Nanobody design against a Planctomycetia ferredoxin

An isoleucine on a β-strand is the landmark of this site on a ferredoxin from Planctomycetia. It offers a hydrophobic side chain next to backbone groups that can form hydrogen bonds, and it has an asparagine-bearing loop on either side. The binder is a nanobody, numbered sequentially along its chain rather than by an antibody scheme. All structures and effects on binding described here are computed predictions, not measurements.

Target sequence: MTAEWKYAIRLSDIPESGIAECVIDGRIVALFTVENTIQAVDGICPHQGGSLANGSLHGCVIRCPWHGWEYDIHTGQHQSIPSVCIETFGTRIVNGCVEVKLS

Starting nanobody: QVQLQESGGGLVQAGGSLRLSCAASGSITRFDTMGWYRQAPGKQRELLASIYKETLTSYADSVKDRFTISRDNAKNTVYLQINSLKPEDTAVYYCNSERIDRRGDVYDYWGQGTQVTVSS

Predicted structure:
Amino acid sequence: MTAEWKYAIRLSDIPESGIAECVIDGRIVALFTVENTIQAVDGICPHQGGSLANGSLHGCVIRCPWHGWEYDIHTGQHQSIPSVCIETFGTRIVNGCVEVKLS
Amino acid sequence: QVQLQESGGGLVQAGGSLRLSCAASGSITRFDTMGWYRQAPGKQRELLASIYKETLTSYADSVKDRFTISRDNAKNTVYLQINSLKPEDTAVYYCNSERIDRRGDVYDYWGQGTQVTVSS
């Protein structure tokens, strides 16, 4: 399958917090507005399935609300466990909307 | 009755820089989202950069470290600073604005393009 840009959310619908959750082709994606850019990651913490969009963002690190696992939103890398990484996705702004490139 | 007009293109040696401008005029001159695209001969049009309102930006990976989009709302103008130019950056560069009204109708505005040619 060729990776394609998919609609995620209208820019005007992103909450003031800068954190949004969207569902794209059945996948849950978390979006973070940081440093005047948008970052997209797998929205589900691999530990036990917590929603990363419900977590707390400090700088570029998202902390899962369930057990406090932390991930760098640019790389997906768990901040303490080298073997744990979440998928990250490309983003772009088109026509007042955010699009995400899955895969 | 909306016009976008690009300027600032030209011939430049590899490693050089240009600043492209896109001025909006007509019945609508303020857009929340503005973007820059390019199209080289025989290739599909490529989105390079977008800016939402004042500060939120995105860039294609191919240009992320070399191109910078900005805007001047007082002049209804969006800019693309293009640095460290390579021969493969040779293309016609277009600015674009898209607007979605409250009924969901999409209005798509394009300039005529400005040629950038990068010699080795």

The starting design uses mainly CDR2. Its Ser50 and Ser58 lie against the target's isoleucine, Ile93, and hydrogen-bond to its backbone, while Leu56 rests on the target's Asn36, Thr37, Ile38 and Ile93. The binder's Thr55 and Thr57 hydrogen-bond to Asn36, and Tyr52 covers the target's Leu11. From CDR3, Glu98 reaches the target's Asn95. Each round changes the working design, the best so far, and is compared with it.

In round 1, Ile100Val in CDR3 is predicted to improve binding. The isoleucine has no steady contact with the target, and the smaller valine only grazes the target's Arg10, which hardly explains the gain. Val100 is carried forward, in a working design whose Glu98 forms a salt bridge with Arg10.

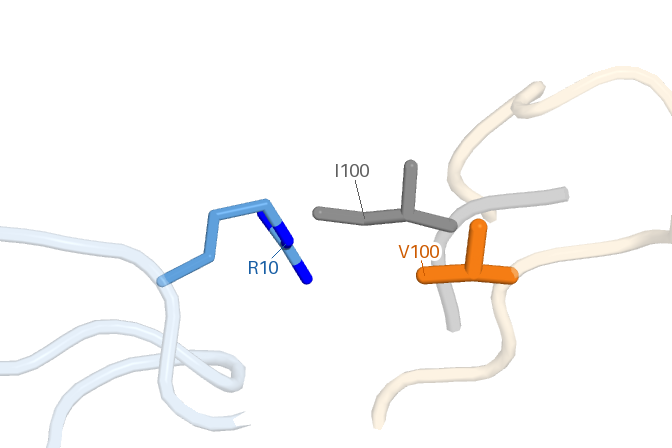
Ile100Val beside the target's Arg10, with the old side chain in gray, the new one in orange and target residues in blue. In every panel, a dashed line is a polar contact in that particular model; the text follows the consensus of the predictions, so the two can differ.

Round 2 tries Ser58Thr in CDR2, which is predicted to impair binding. Like serine, threonine lies against the target's Arg92 and Ile93 and hydrogen-bonds to the Ile93 backbone. The differences appear in CDR3: Glu98 trades its salt bridge for a hydrogen bond to the target's Asn95 backbone, Gly104 bonds to Arg10, and Val106 settles against Asn95. The added methyl group may shift how the nanobody sits. Ser58 stays.

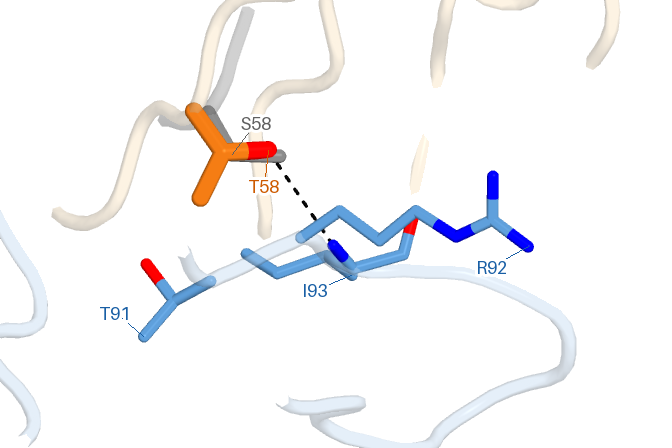
Ser58Thr with the target's Thr91, Arg92 and Ile93.

Thr57Glu, the CDR2 change in round 3, is predicted to impair binding severely. Thr57 pairs backbone to backbone with the target's Asn36, whereas the variant cannot be placed on the target with confidence. Glutamate has the same backbone groups, so its side chain is the likely problem, perhaps because it brings negative charge near the target's Glu35. The change is dropped.

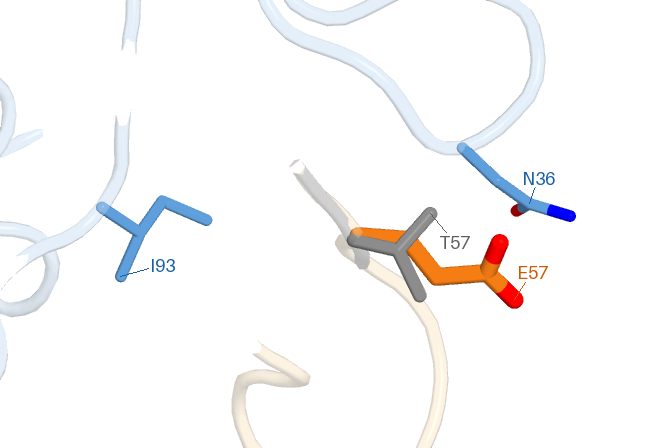
Thr57Glu with the target's Asn36 and Ile93.

Round 4 combines Ser58Asp in CDR2 with Glu98Gln in CDR3, and the pair is predicted to impair binding greatly. No reliable model of the complex emerges. Aspartate replaces the hydroxyl beside the target's Ile93 backbone with a charged group that cannot donate a hydrogen bond, and glutamine removes the charge needed for the Arg10 salt bridge. Either could be responsible, and neither is kept.

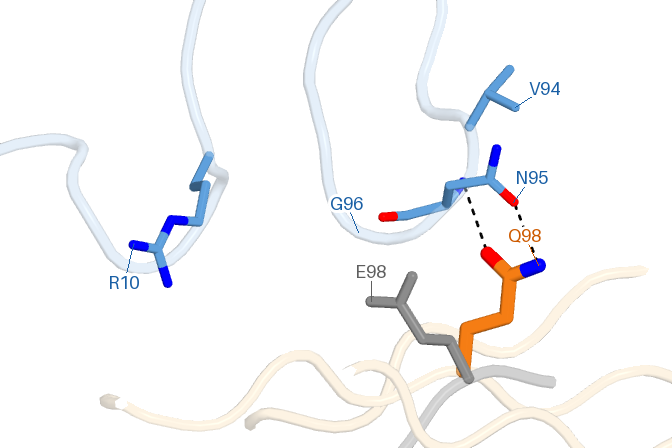
Glu98Gln with the target's Arg10, Val94, Asn95 and Gly96.

In round 5, Lys53Gly in CDR2 is predicted to impair binding. Neither residue makes steady contact with the target, so any effect is probably indirect: glycine may loosen the loop that presents Tyr52 and Leu56. Elsewhere, Thr57 adds a hydrogen bond to the target's Asn36 backbone, and Glu98 again leaves Arg10 for the Asn95 backbone. The working design retains Lys53.

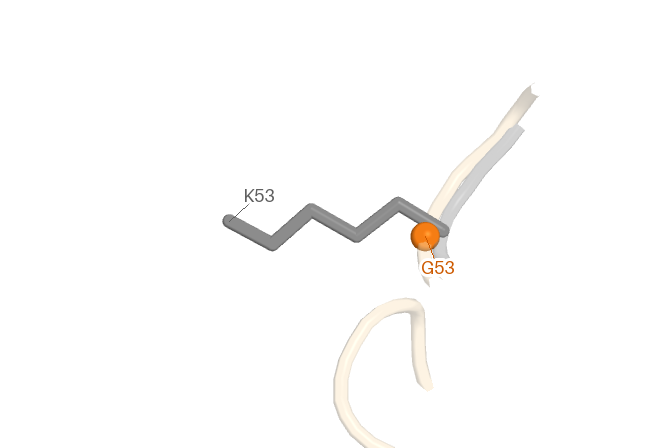
Lys53Gly, with no target residue near enough to be drawn.

Leu56Pro in CDR2 and Asp108Ser in CDR3, made together in round 6, are predicted to impair binding sharply. The variant has no dependable position on the target. Leu56 spans the target's Asn36, Thr37, Ile38 and Ile93, while Asp108 only brushes Asn95. Proline is the more likely cause, since it shortens a well-packed side chain and constrains the backbone, but this round cannot separate the two. Both are discarded.

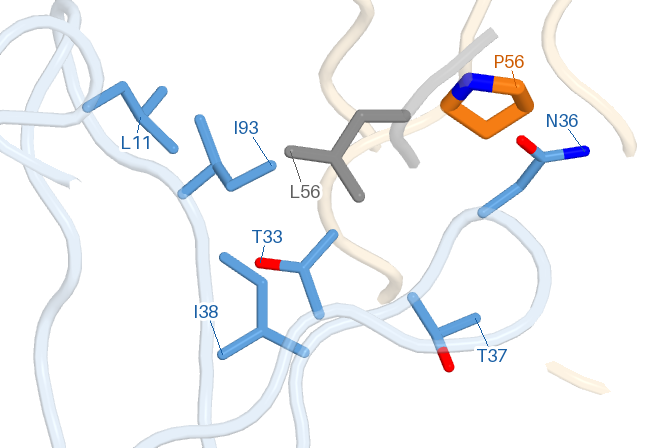
Leu56Pro with the target's Leu11, Thr33, Asn36, Thr37, Ile38 and Ile93.

Round 7 tests Leu56Phe alone, and it is predicted to impair binding heavily. The leucine's fit between the target's Ile38 and Ile93 gives way to an uncertain placement of the whole nanobody. Phenylalanine is also hydrophobic, which suggests that shape matters here and that a broad, rigid ring does not suit the space. Leu56 remains.

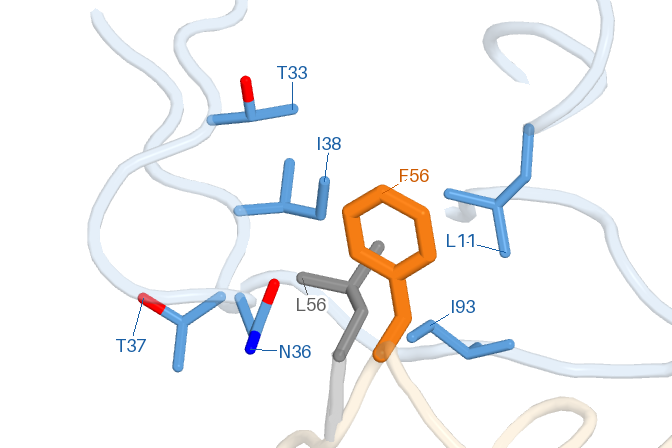
Leu56Phe with the target's Leu11, Thr33, Asn36, Thr37, Ile38 and Ile93.

In round 8, Ser50Lys in CDR2 is predicted to impair binding by a wide margin. Serine sits close against the target's Ile93 and bonds to its backbone, but with lysine no trustworthy complex is found. A long, charged side chain probably has neither the room nor the water it needs there. The serine stays.

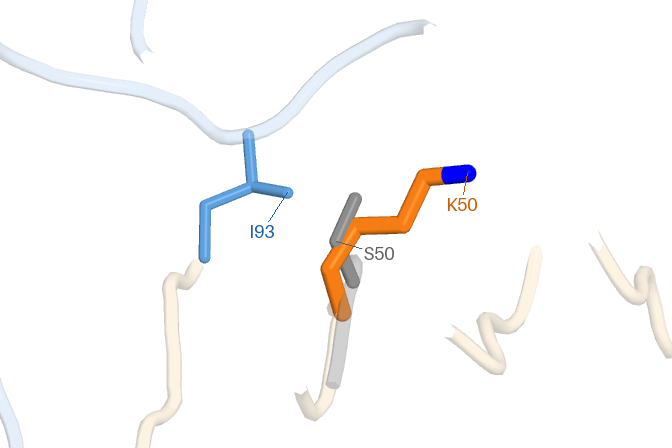
Ser50Lys with the target's Ile93.

Round 9 makes Asp108His in CDR3, which is predicted to improve binding greatly. Where aspartate makes only glancing contact with the target's Asn95, histidine forms a hydrogen bond. Val106 also closes against Asn95, Glu98 bonds to that residue's backbone, and Thr57 gains a bond to the target's Asn36 backbone. Thr55 loses its hold on Asn36, and the Glu98 salt bridge to Arg10 disappears.

Several of these shifts also occur in rounds 2 and 5, where the prediction worsens, so the histidine itself is the likelier source of the gain. Its ring can donate or accept a hydrogen bond, which suits an asparagine amide, and losing a negative charge may also help. His108 joins the working design.

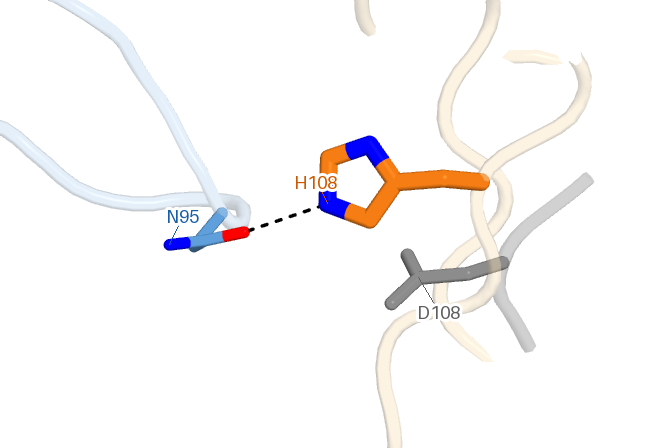
Asp108His with the target's Asn95.

Leu56Thr in round 10 is predicted to impair binding severely. In place of the leucine's packing across the target's Asn36, Thr37, Ile38 and Ile93, there is no convincing arrangement of the two proteins. Threonine is presumably too short and polar to fill the space. Taken with the phenylalanine result, this points to a need for both the right size and hydrophobic character. Leucine is retained.

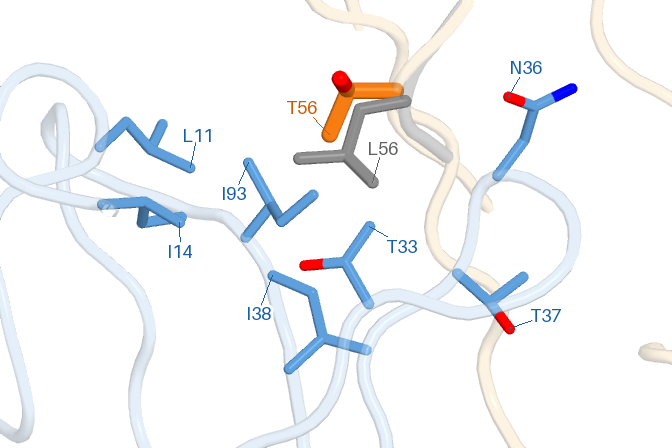
Leu56Thr with the target's Leu11, Ile14, Thr33, Asn36, Thr37, Ile38 and Ile93.

In round 11, Ser50Asn leaves predicted binding about the same. Asparagine reproduces both the serine's packing on the target's Ile93 and its hydrogen bond to that backbone. The position seems to accept a compact, neutral, polar residue, though not lysine. With nothing gained, Ser50 stays.

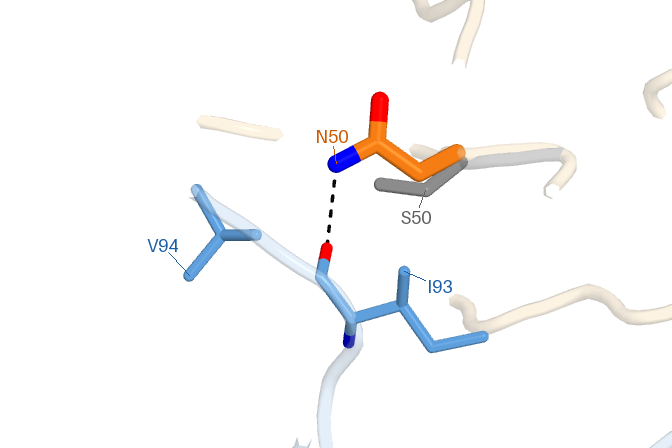
Ser50Asn with the target's Ile93 and Val94.

Round 12 brings Arg102Ser in CDR3, with no appreciable effect on predicted binding. Neither side chain engages the target steadily, which fits the indifference to a large change in size and charge. Arg102 is left in place.

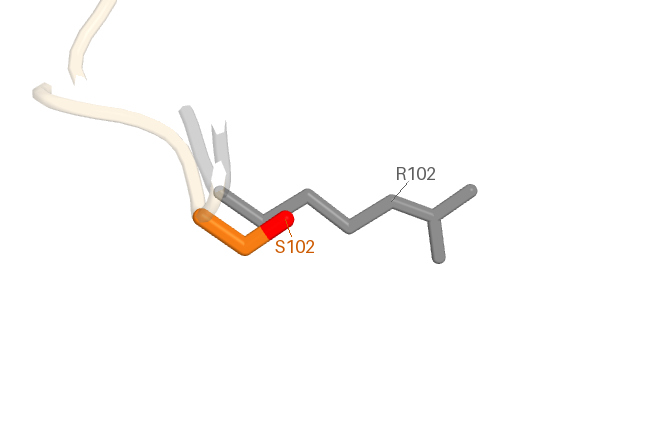
Arg102Ser, with no target residue near enough to be drawn.

Val106Ser, the CDR3 change in round 13, is predicted to impair binding greatly. Valine lies firmly against the target's Asn95, while serine scarcely reaches it, and new packing by Glu98 on Asn95 does not compensate. Although asparagine is polar, it appears to benefit from a nonpolar neighbor, which may shelter the hydrogen bonds around it. Val106 is kept.

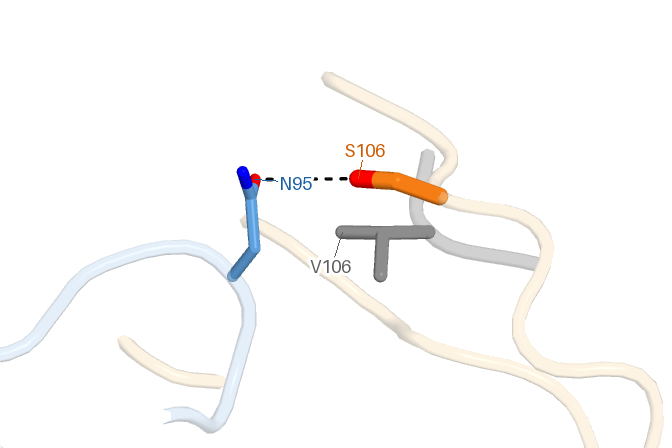
Val106Ser with the target's Asn95.

Round 14 returns to Leu56Phe, now with His108 present, and it is again predicted to impair binding heavily. The leucine's contacts around the target's Ile38 and Ile93 give way to an unreliable model, as in round 7. The added hold on Asn95 apparently cannot offset a poor fit in CDR2, and the change is dropped.

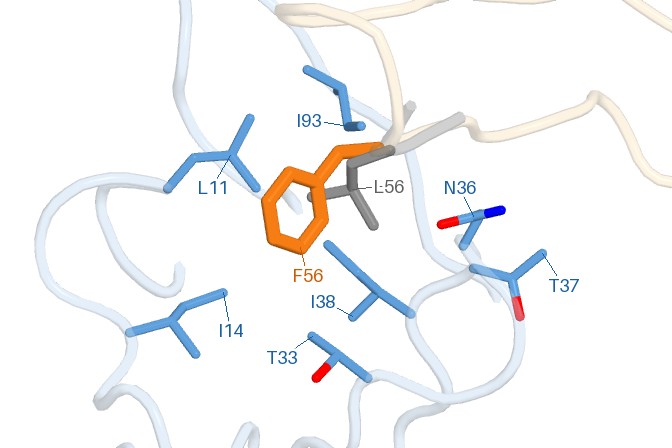
Leu56Phe with the target's Leu11, Ile14, Thr33, Asn36, Thr37, Ile38 and Ile93.

In round 15, Thr33Val in the binder's CDR1 and Thr57His in CDR2 are together predicted to improve binding. The binder's Thr33 only skims the target's Leu11 and Ile93, whereas valine, with a methyl in place of the hydroxyl, packs against Ile93. His57 preserves the threonine's hydrogen bonds to the Asn36 backbone and also lies against the target's Asn36 and Thr37. Thr55 regains its contact and hydrogen bond with Asn36, and Glu98 packs against Asn95. Both changes add plausible packing, but neither is tested alone, so the credit cannot be divided. Both are carried forward.

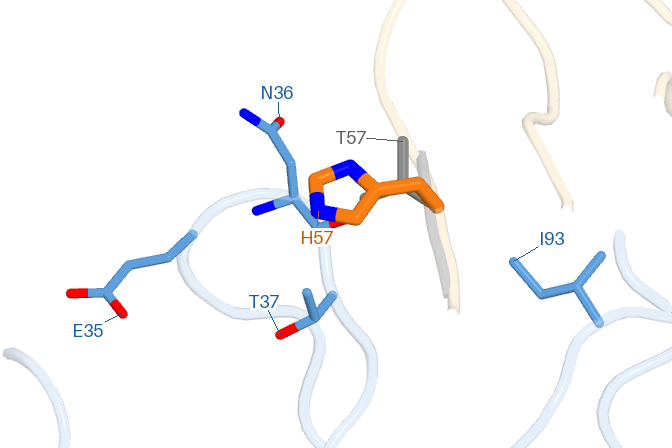
Thr57His with the target's Glu35, Asn36, Thr37 and Ile93.

Gly104Ser in CDR3, tried in round 16, leaves predicted binding essentially unchanged. Glycine has no steady contact, and serine adds a hydrogen bond to the target's Arg10. A bond to a flexible surface arginine may be worth little more than the bonds to water it replaces. Gly104 remains.

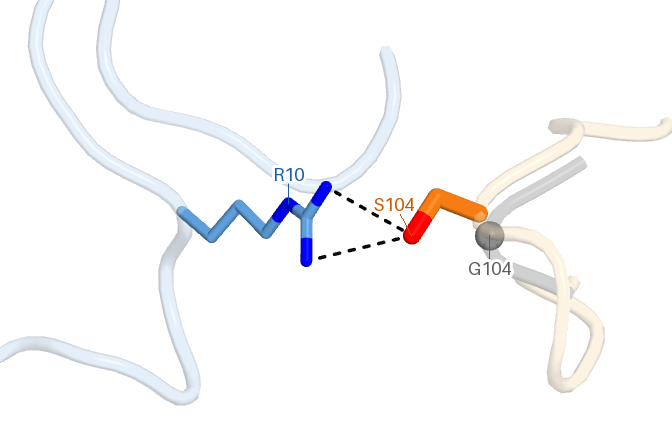
Gly104Ser with the target's Arg10.

The best design overall comes from round 15 and carries Thr33Val, Thr57His, Ile100Val and Asp108His. It is predicted to bind far better than the starting nanobody, with a confidently modelled interface.

Final nanobody: QVQLQESGGGLVQAGGSLRLSCAASGSITRFDVMGWYRQAPGKQRELLASIYKETLHSYADSVKDRFTISRDNAKNTVYLQINSLKPEDTAVYYCNSERVDRRGDVYHYWGQGTQVTVSS

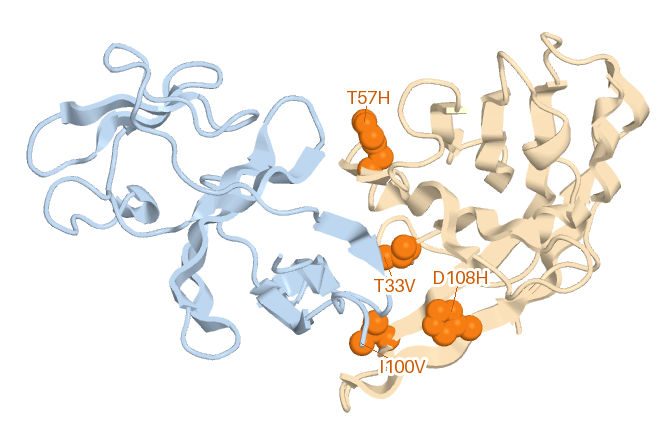
The final complex, with the target in pale blue, the binder in pale orange and the side chains that differ from the start as orange spheres.

The predictions favor a binder that fits closely around the target's Ile93 and holds the loops on both sides. In CDR2, that means leucine at 56 to span Ile38 and Ile93, serine at 58, and serine or asparagine at 50 to bond to the Ile93 backbone. The binder's Thr55 and the backbone at 57 hold the target's Asn36, and His57 with Val33 is favored as a pair. Tyr52 on the target's Leu11 and the framework's Leu47 on the target's Val94 add packing, though neither is varied. Around the target's Asn95, the predictions favor a hydrogen-bonding histidine at 108 and a nonpolar valine at 106, with Glu98 bonding to the Asn95 and Gly96 backbone. Valine is preferred to isoleucine at 100, for reasons that remain unclear.

The predictions argue against an aromatic or short polar residue at 56, lysine at 50, glutamate at 57, threonine at 58, glycine at 53 and serine at 106. They give little reason to pursue the target's Arg10, since the best design does without the salt bridge and an added hydrogen bond there brings no predicted gain.